Substitutions in an antibody Fv against malate dehydrogenase

The target is malate dehydrogenase from leotiomyceta, possibly a single domain of it: MVKAVVAGASGGIGQPLSLLLKNSPLIDELALYDVVNTPGVAADLSHISSRAKISGHLPANDGAKAAFKDADIIVIPAGIPRNGDLLPMQRAPL

The starting Fv, numbered sequentially along each chain, is: VH: QVQLVQSGAEVKKPGASVKVSCKASGYTSPVNLIHWVRQAPGQGLEWMGYIVTGVDYSKYNEKFKGKATMTSDTSASTAYMELSSLRSDDTAVYYCARRGGILSGFAYWGQGTTVTVSS VL: DIVMTQSPSTLSASVGDRVTITCKASQSIYKYLAWYQQKPGKAPKLLISDASTLQSGVPSRFSGSGSGTEFTLTISSLQPDDFATYFCQQAKMNRTTFGQGTKLEIK

Predicted structure:
Amino acid sequence: MVKAVVAGASGGIGQPLSLLLKNSPLIDELALYDVVNTPGVAADLSHISSRAKISGHLPANDGAKAAFKDADIIVIPAGIPRNGDLLPMQRAPL
Amino acid sequence: QVQLVQSGAEVKKPGASVKVSCKASGYTSPVNLIHWVRQAPGQGLEWMGYIVTGVDYSKYNEKFKGKATMTSDTSASTAYMELSSLRSDDTAVYYCARRGGILSGFAYWGQGTTVTVSS
Amino acid sequence: DIVMTQSPSTLSASVGDRVTITCKASQSIYKYLAWYQQKPGKAPKLLISDASTLQSGVPSRFSGSGSGTEFTLTISSLQPDDFATYFCQQAKMNRTTFGQGTKLEIK
Repeated sequence: MVKAVVAGASGGIGQPLSLLLKNSPLIDELALYDVVNTPGVAADLSHISSRAKISGHLPANDGAKAAFKDADIIVIPAGIPRNGDLLPMQRAPL
Repeated sequence: QVQLVQSGAEVKKPGASVKVSCKASGYTSPVNLIHWVRQAPGQGLEWMGYIVTGVDYSKYNEKFKGKATMTSDTSASTAYMELSSLRSDDTAVYYCARRGGILSGFAYWGQGTTVTVSS
Repeated sequence: DIVMTQSPSTLSASVGDRVTITCKASQSIYKYLAWYQQKPGKAPKLLISDASTLQSGVPSRFSGSGSGTEFTLTISSLQPDDFATYFCQQAKMNRTTFGQGTKLEIK
């Protein structure tokens, strides 16, 4: 059983990467972590009929520990935005 | 360009502790996955663990649980590794390192910190 | 853990020789193998990622091949600068492991 985690999963690079990993035959469990939106991203990707079971995690309620626990693969595309950028969604509040 | 710069060499007596730092520069995100690697004199490379900076999650090689403690300071872009209850066989060079890409090798290494434990 | 076994442990060769170093994984790591060169007193230098992809600035005389459990580093024409210790690494897992190393010595 292989668990992968995408940190920064709601970003412009993180969402396409999460899609690629959701479709990977290497992965049985995919946890998405970001400061916003990961439950929604996970819900969207959960409709893909593929091997990996997906979950979305936020910082609240020790969400980072839940996301990273037992992870075999941790991918951090471009990184999570700097502290001054952690709160606002870059394009999300429409 | 990514750079990892480590703290300087340390000479310690048995029973003491040491804290090695690894300052990252060349990228704007405070979140990184920093690996720690040990090399005893004349020996190979030994993975000690990693820390995901910014979210304060770490994973240890079982051999170093209780010996090593990894922490980070996101505002300083610095990862730390503390070695406790030092013994002479803890004498080694300690490296921090980072992957160059997804599932790739470590493209970025600190210069190494020599820790010498002598009685 | 995934055990990485290198052979040989020591290799003696002359400038101009073709040399081959082998790395075996205890289970499939697909293509997620890296090769490093290390000289005394220096940090390891990444030569190859993904079994065969040369890193920027690495001379073309270095090549890598293999997948699954068996991997090979080849130096097609050995140069004086190539005398060093070489390590393989499985990069499939963040819990990474290294081979024990191969010391390449001048004959």

Every structure here is a computed model of the binder with its target, and every outcome is a prediction drawn from it rather than a measurement.

What happens when heavy V31W and heavy V52W are made together? The variant scores far below the starting design. Heavy V31 in CDR-H1 originally rests against target I76, and heavy V52 in CDR-H2 against target F68. With two tryptophans, the model finds no reliable placement for the binder. The rings are probably too bulky, though either one or both could be responsible.

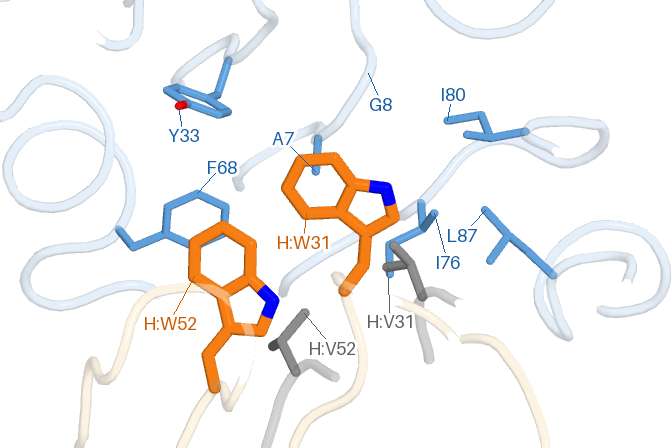
Heavy V31W and V52W near target Y33, F68 and I76, with old side chains in gray, new ones in orange and target residues in blue. Dashes in these pictures mark polar contacts in a single prediction; the text counts only contacts that most of the models share.

How does heavy S29R fare alongside heavy Y57V? The modelled interaction stays about as strong. In CDR-H1, heavy S29 only grazes target G79, whereas arginine lies against target I76 and hydrogen-bonds to the backbone of I76 and P77. In CDR-H2, valine keeps the tyrosine's contact with target F68 but loses both the hydrogen bond to its backbone and the contact with K69. The binder shifts, and gains may offset losses, or neither substitution may matter much. Neither is kept.

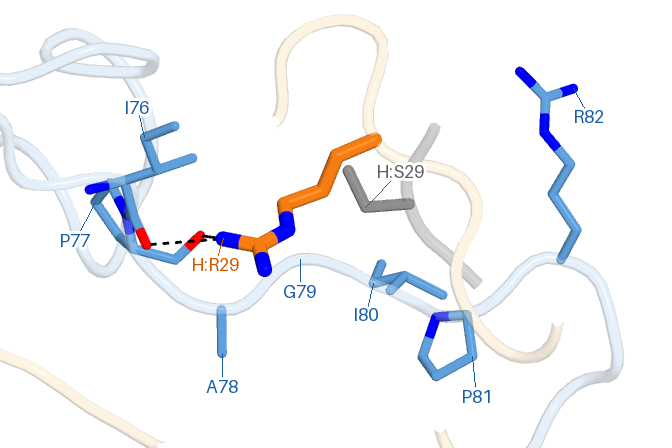
Heavy S29R beside the target stretch from I76 to R82.

What does light Y30V do in CDR-L1? It scores about level with the starting design, which stays in place. The tyrosine leans on L26 in a target loop, while the shorter valine has no lasting partner and the binder moves. This contact appears to contribute little.

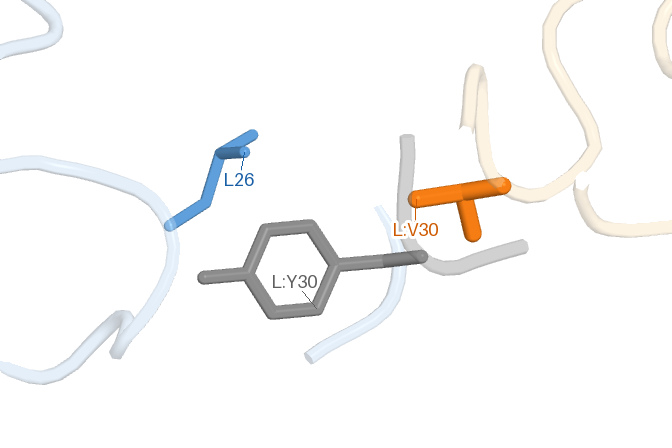
Light Y30V with target L26.

And heavy L33F, in CDR-H1? By the model, this variant is much less likely to bind. The leucine sits against I74 on a target strand, and with phenylalanine no convincing complex emerges. Both side chains are hydrophobic, so the likely problem is the size and rigid shape of the ring.

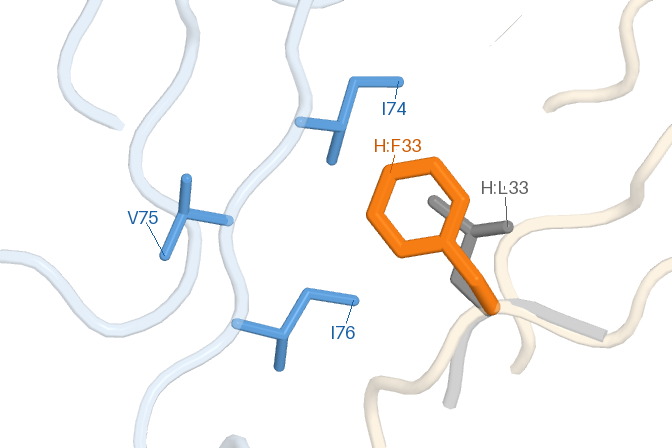
Heavy L33F, overlaid in one pose, beside target I74, V75 and I76.

What follows from heavy V31M? The modelled interface improves, making this the best design so far. Valine reaches only target I76, while methionine also meets the strand residues A7 and Y33. The binder repositions, and heavy I102 picks up target M89. A long, flexible, nonpolar side chain plausibly fills space that valine leaves empty, without the bulk of tryptophan.

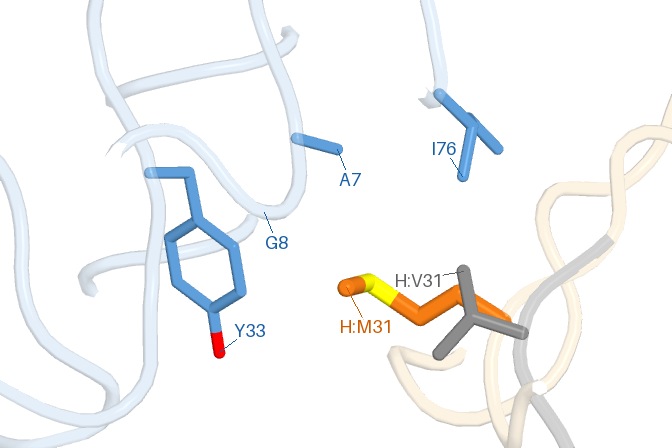
Heavy V31M, overlaid in one pose, among target A7, G8, Y33 and I76.

How do heavy M31L and light Y32F compare with that design? The pair scores about the same and is not carried forward. Leucine holds on to target A7 and I76 but gives up Y33. In CDR-L1, light Y32 lies against target L94, whereas phenylalanine just brushes A92. Leucine seems an adequate stand-in for methionine, although it is not tested alone.

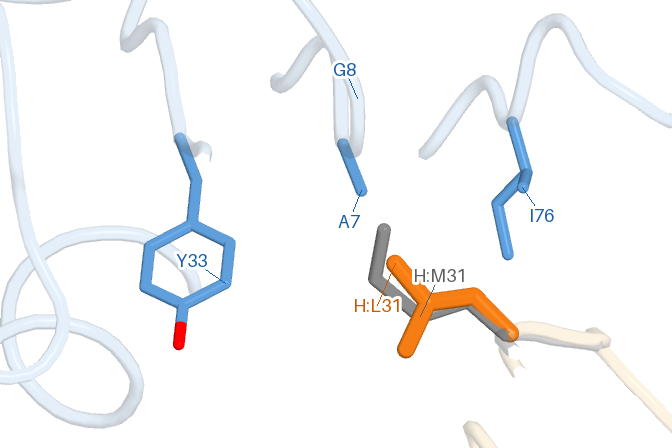
Heavy M31L with target A7, G8, Y33 and I76.

What about heavy M31I on its own? The modelled interaction gets weaker, so methionine stays. Isoleucine retains target A7 and I76 and loses Y33, while a salt bridge appears between light D50 and target R91. Leucine also lost target Y33 without an evident penalty, so the contacts alone do not explain the result. Isoleucine's branch next to the backbone may fit less comfortably.

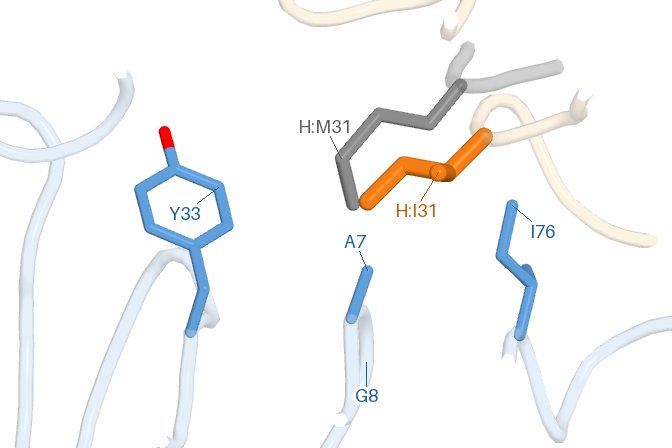
Heavy M31I facing target A7, G8, Y33 and I76.

What is the effect of light N94Y in CDR-L3? The modelled interface deteriorates sharply. The asparagine contacts target I73, and its backbone hydrogen-bonds to the backbone of target D72. With tyrosine, the model cannot settle on a bound arrangement. Backbone pairing needs a close approach, which a large ring may obstruct.

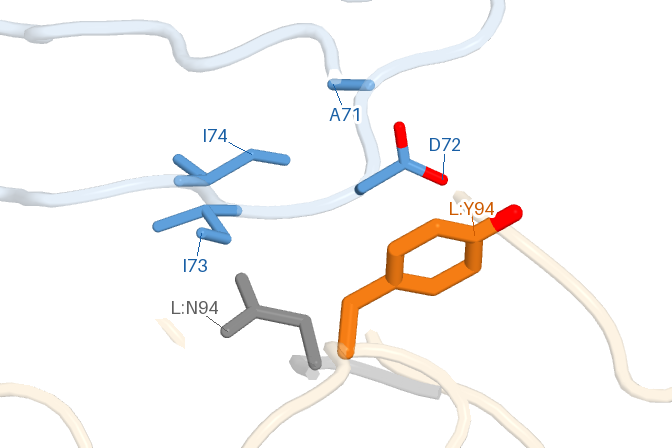
Light N94Y, overlaid in one pose, along target A71 to I74.

Where does heavy Y57G land? It scores far below the best design so far. Glycine loses the tyrosine's packing against target F68 and K69, along with the hydrogen bond to the F68 backbone. As the binder moves, heavy V52 gains target I74 and heavy I102 loses target M89. Since valine was tolerated in an earlier pair, the cause may be the loss of all contact between this position and target F68, or the extra flexibility glycine gives CDR-H2.

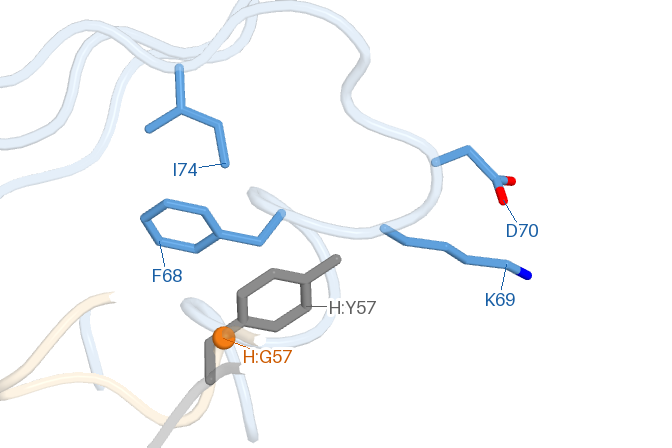
Heavy Y57G near target F68, K69, D70 and I74.

How does the model respond to heavy V52D? It rates the variant far less likely to bind. The valine lies against the ring of F68 on a target helix, and the aspartate variant yields no dependable pose. Burying a negative charge against a nonpolar surface means stripping away its water with little in return, which probably accounts for the drop.

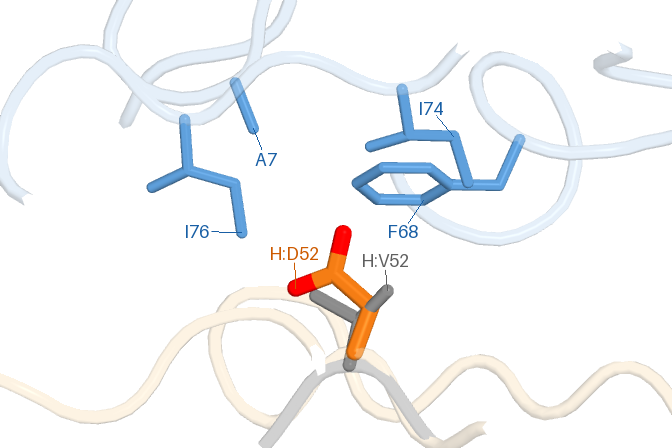
Heavy V52D, overlaid in one pose, among target A7, F68, I74 and I76.

What comes of light M93Y in CDR-L3? The modelled interaction gets stronger, and the substitution joins heavy V31M in the best design so far. Methionine contacts target D72 alone, while tyrosine covers both D72 and the neighboring strand residue I73. Its broad ring likely adds nonpolar packing right beside the backbone pairing made by light N94.

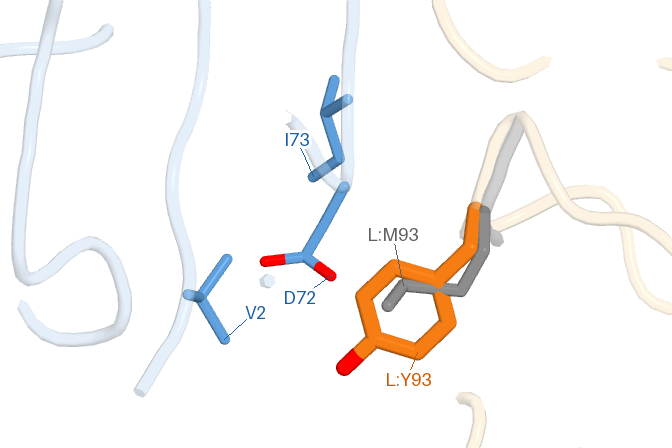
Light M93Y with target V2, D72 and I73.

What does light K92T do next door? The score hardly moves, and lysine is retained. Lysine skims target I73 and L94, and threonine skims only I73. Elsewhere, light Y93 gains target V2 while heavy I102 loses target I80. With such faint contact, neither the length nor the charge of light K92 seems important.

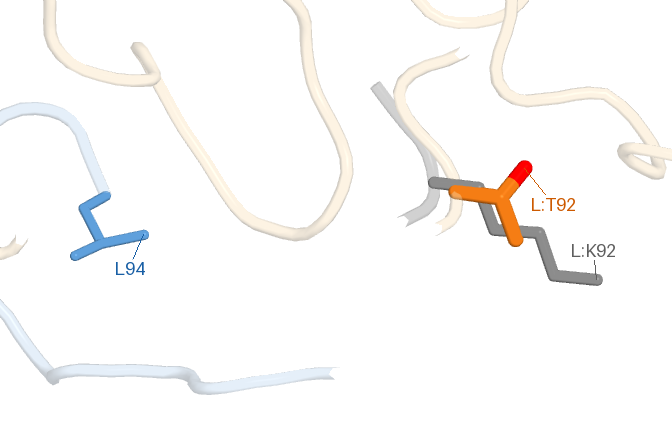
Light K92T beside target L94.

What if heavy M31I is combined with heavy L103F? This variant scores below the best design so far. Isoleucine again misses target Y33. In CDR-H3, heavy L103 touches target I73, M89 and L94, but phenylalanine keeps only I73. Light Y93 also loses target I73, while light Y32 gains target A92. Heavy M31I was already unfavorable alone, so the phenylalanine's share of the decline is uncertain.

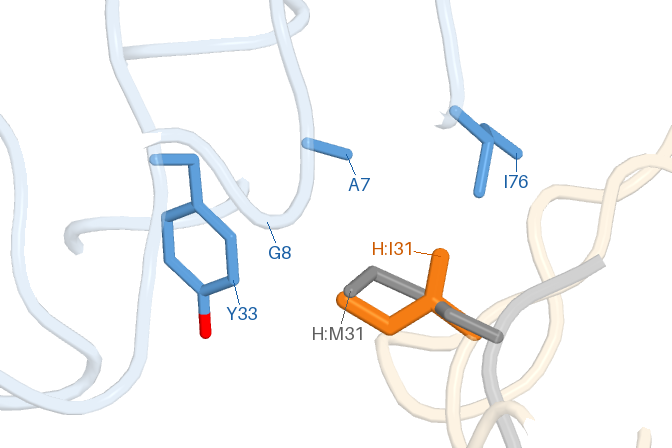
Heavy M31I in the paired variant, with target A7, G8, Y33 and I76.

How does light Y30G compare? By the model, it is about as likely to bind, and the best design so far stands. The tyrosine, which in that design rests on target P93, gives way to a glycine with no persistent contact. The binder shifts and heavy I102 lets go of target I80. Like the earlier valine, glycine suggests that this ring is dispensable.

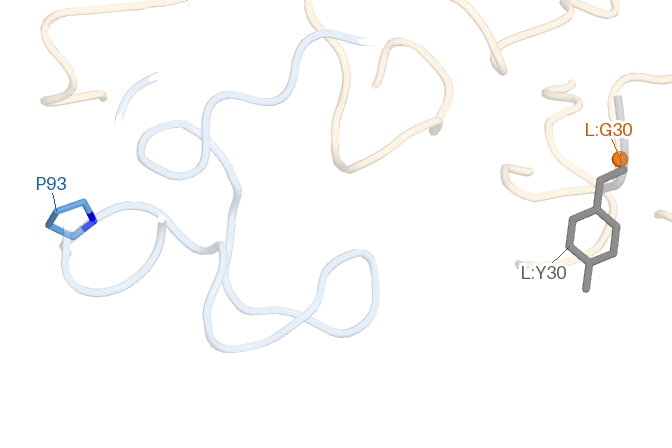
Light Y30G with target P93.

What happens with heavy V55D in CDR-H2? The modelled interaction becomes much weaker. Valine nestles among target Y33, A64 and F68, where a strand meets a helix, and aspartate keeps only A64. The pose changes, separating heavy M31 from target A7 and heavy I102 from target I80. As at heavy position 52, a carboxylate appears poorly suited to the hydrophobic patch around target F68.

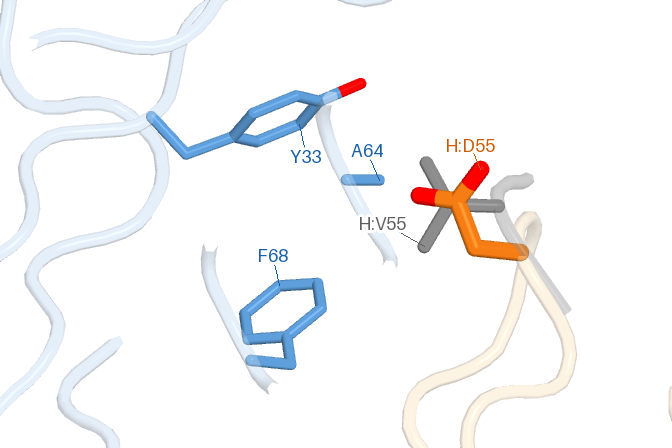
Heavy V55D among target Y33, A64 and F68.

What do heavy Y27L and heavy I102L do together? The modelled interface holds roughly steady, and neither is adopted. In CDR-H1, heavy Y27 contacts target A78 and G79 and hydrogen-bonds to the G79 backbone, all of which leucine forfeits. In CDR-H3, heavy L102 keeps target V75 and I80 but trades L17 and M89 for L87. Heavy M31 also loses target Y33. The contacts do not explain why these losses cost so little.

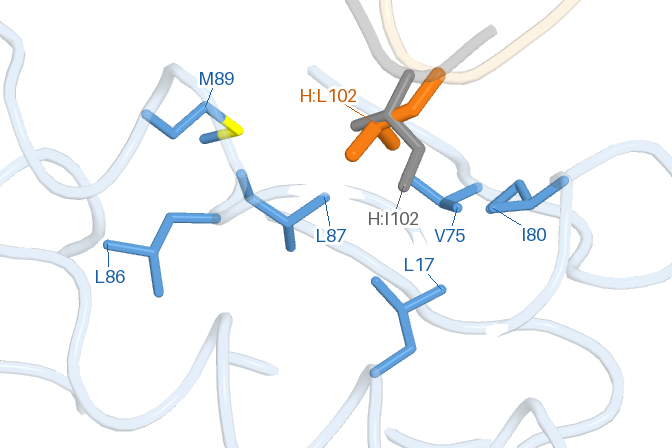
Heavy I102L surrounded by target L17, V75, I80, L87 and M89.

Where does heavy Y57N fall? It scores about even with the best design so far, which keeps its tyrosine. Asparagine still lies against target F68, without the hydrogen bond to its backbone or the contact with K69. Tyrosine, valine and asparagine all reach target F68, while glycine does not, suggesting that a side chain against this residue matters more than the hydrogen bond.

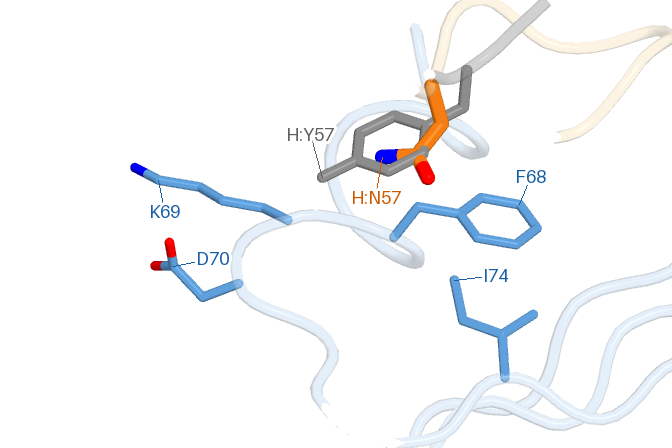
Heavy Y57N near target F68, K69, D70 and I74.

What results from heavy N32E with light N94T? The modelled interface improves, and both substitutions are kept. Heavy position 32 in CDR-H1 only grazes target I76, before and after. Light T94 preserves the asparagine's backbone pairing with target D72 and its hydrogen bond to the backbone of target I74, but no longer packs against I73. Neither position gains a contact that explains the improvement, and neither substitution can be credited alone.

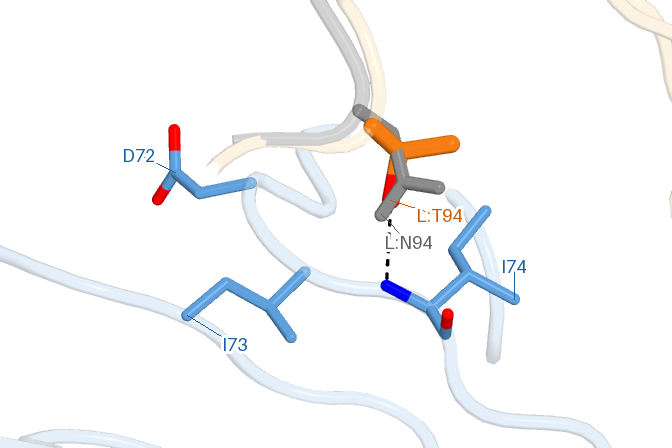
Light N94T alongside target D72, I73 and I74.

The best design overall carries heavy V31M, heavy N32E, light M93Y and light N94T. It scores far above the start, and its interface is predicted with confidence.

Its sequence is: VH: QVQLVQSGAEVKKPGASVKVSCKASGYTSPMELIHWVRQAPGQGLEWMGYIVTGVDYSKYNEKFKGKATMTSDTSASTAYMELSSLRSDDTAVYYCARRGGILSGFAYWGQGTTVTVSS VL: DIVMTQSPSTLSASVGDRVTITCKASQSIYKYLAWYQQKPGKAPKLLISDASTLQSGVPSRFSGSGSGTEFTLTISSLQPDDFATYFCQQAKYTRTTFGQGTKLEIK

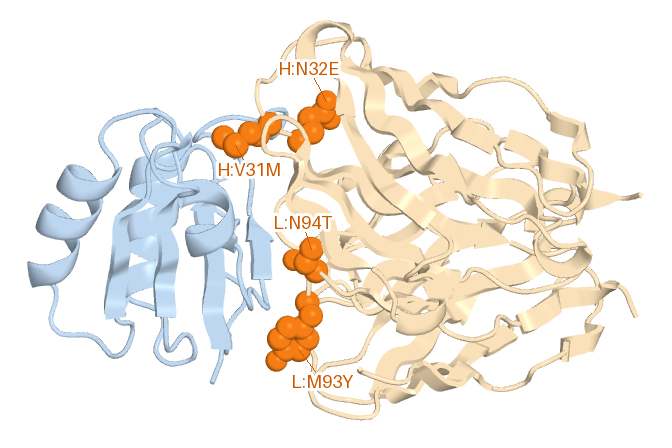
The whole final complex, with the target in pale blue, the binder in pale orange and the side chains that differ from the start as orange spheres.

The predictions favor a binder that covers the target's hydrophobic strands and adjoining helix with well-fitted nonpolar side chains. At heavy position 31, that means methionine reaching target A7 and Y33, with leucine a possible alternative and valine or isoleucine less suitable. Heavy L33 covers target I74 and I76, with heavy Y50 also against I74. Heavy V52 and V55 supply small hydrophobic groups around target F68, and heavy position 57 appears to need a side chain that reaches the same residue, though it need not be aromatic. In CDR-H3, heavy I102 meets target L17 and V75, and heavy R98 hydrogen-bonds to the backbone of target G79.

On the light chain, the model prefers tyrosine at position 93, across target D72 and I73, and a compact polar residue at position 94 that bonds to the backbone of target D72 and I74. Threonine there, together with heavy E32, scores best among the combinations tried. Light positions 30 and 92 look tolerant of change. The predictions argue against aspartate at heavy 52 or 55, glycine at heavy 57, aromatic rings at heavy 33 or light 94, and paired tryptophans at heavy 31 and 52.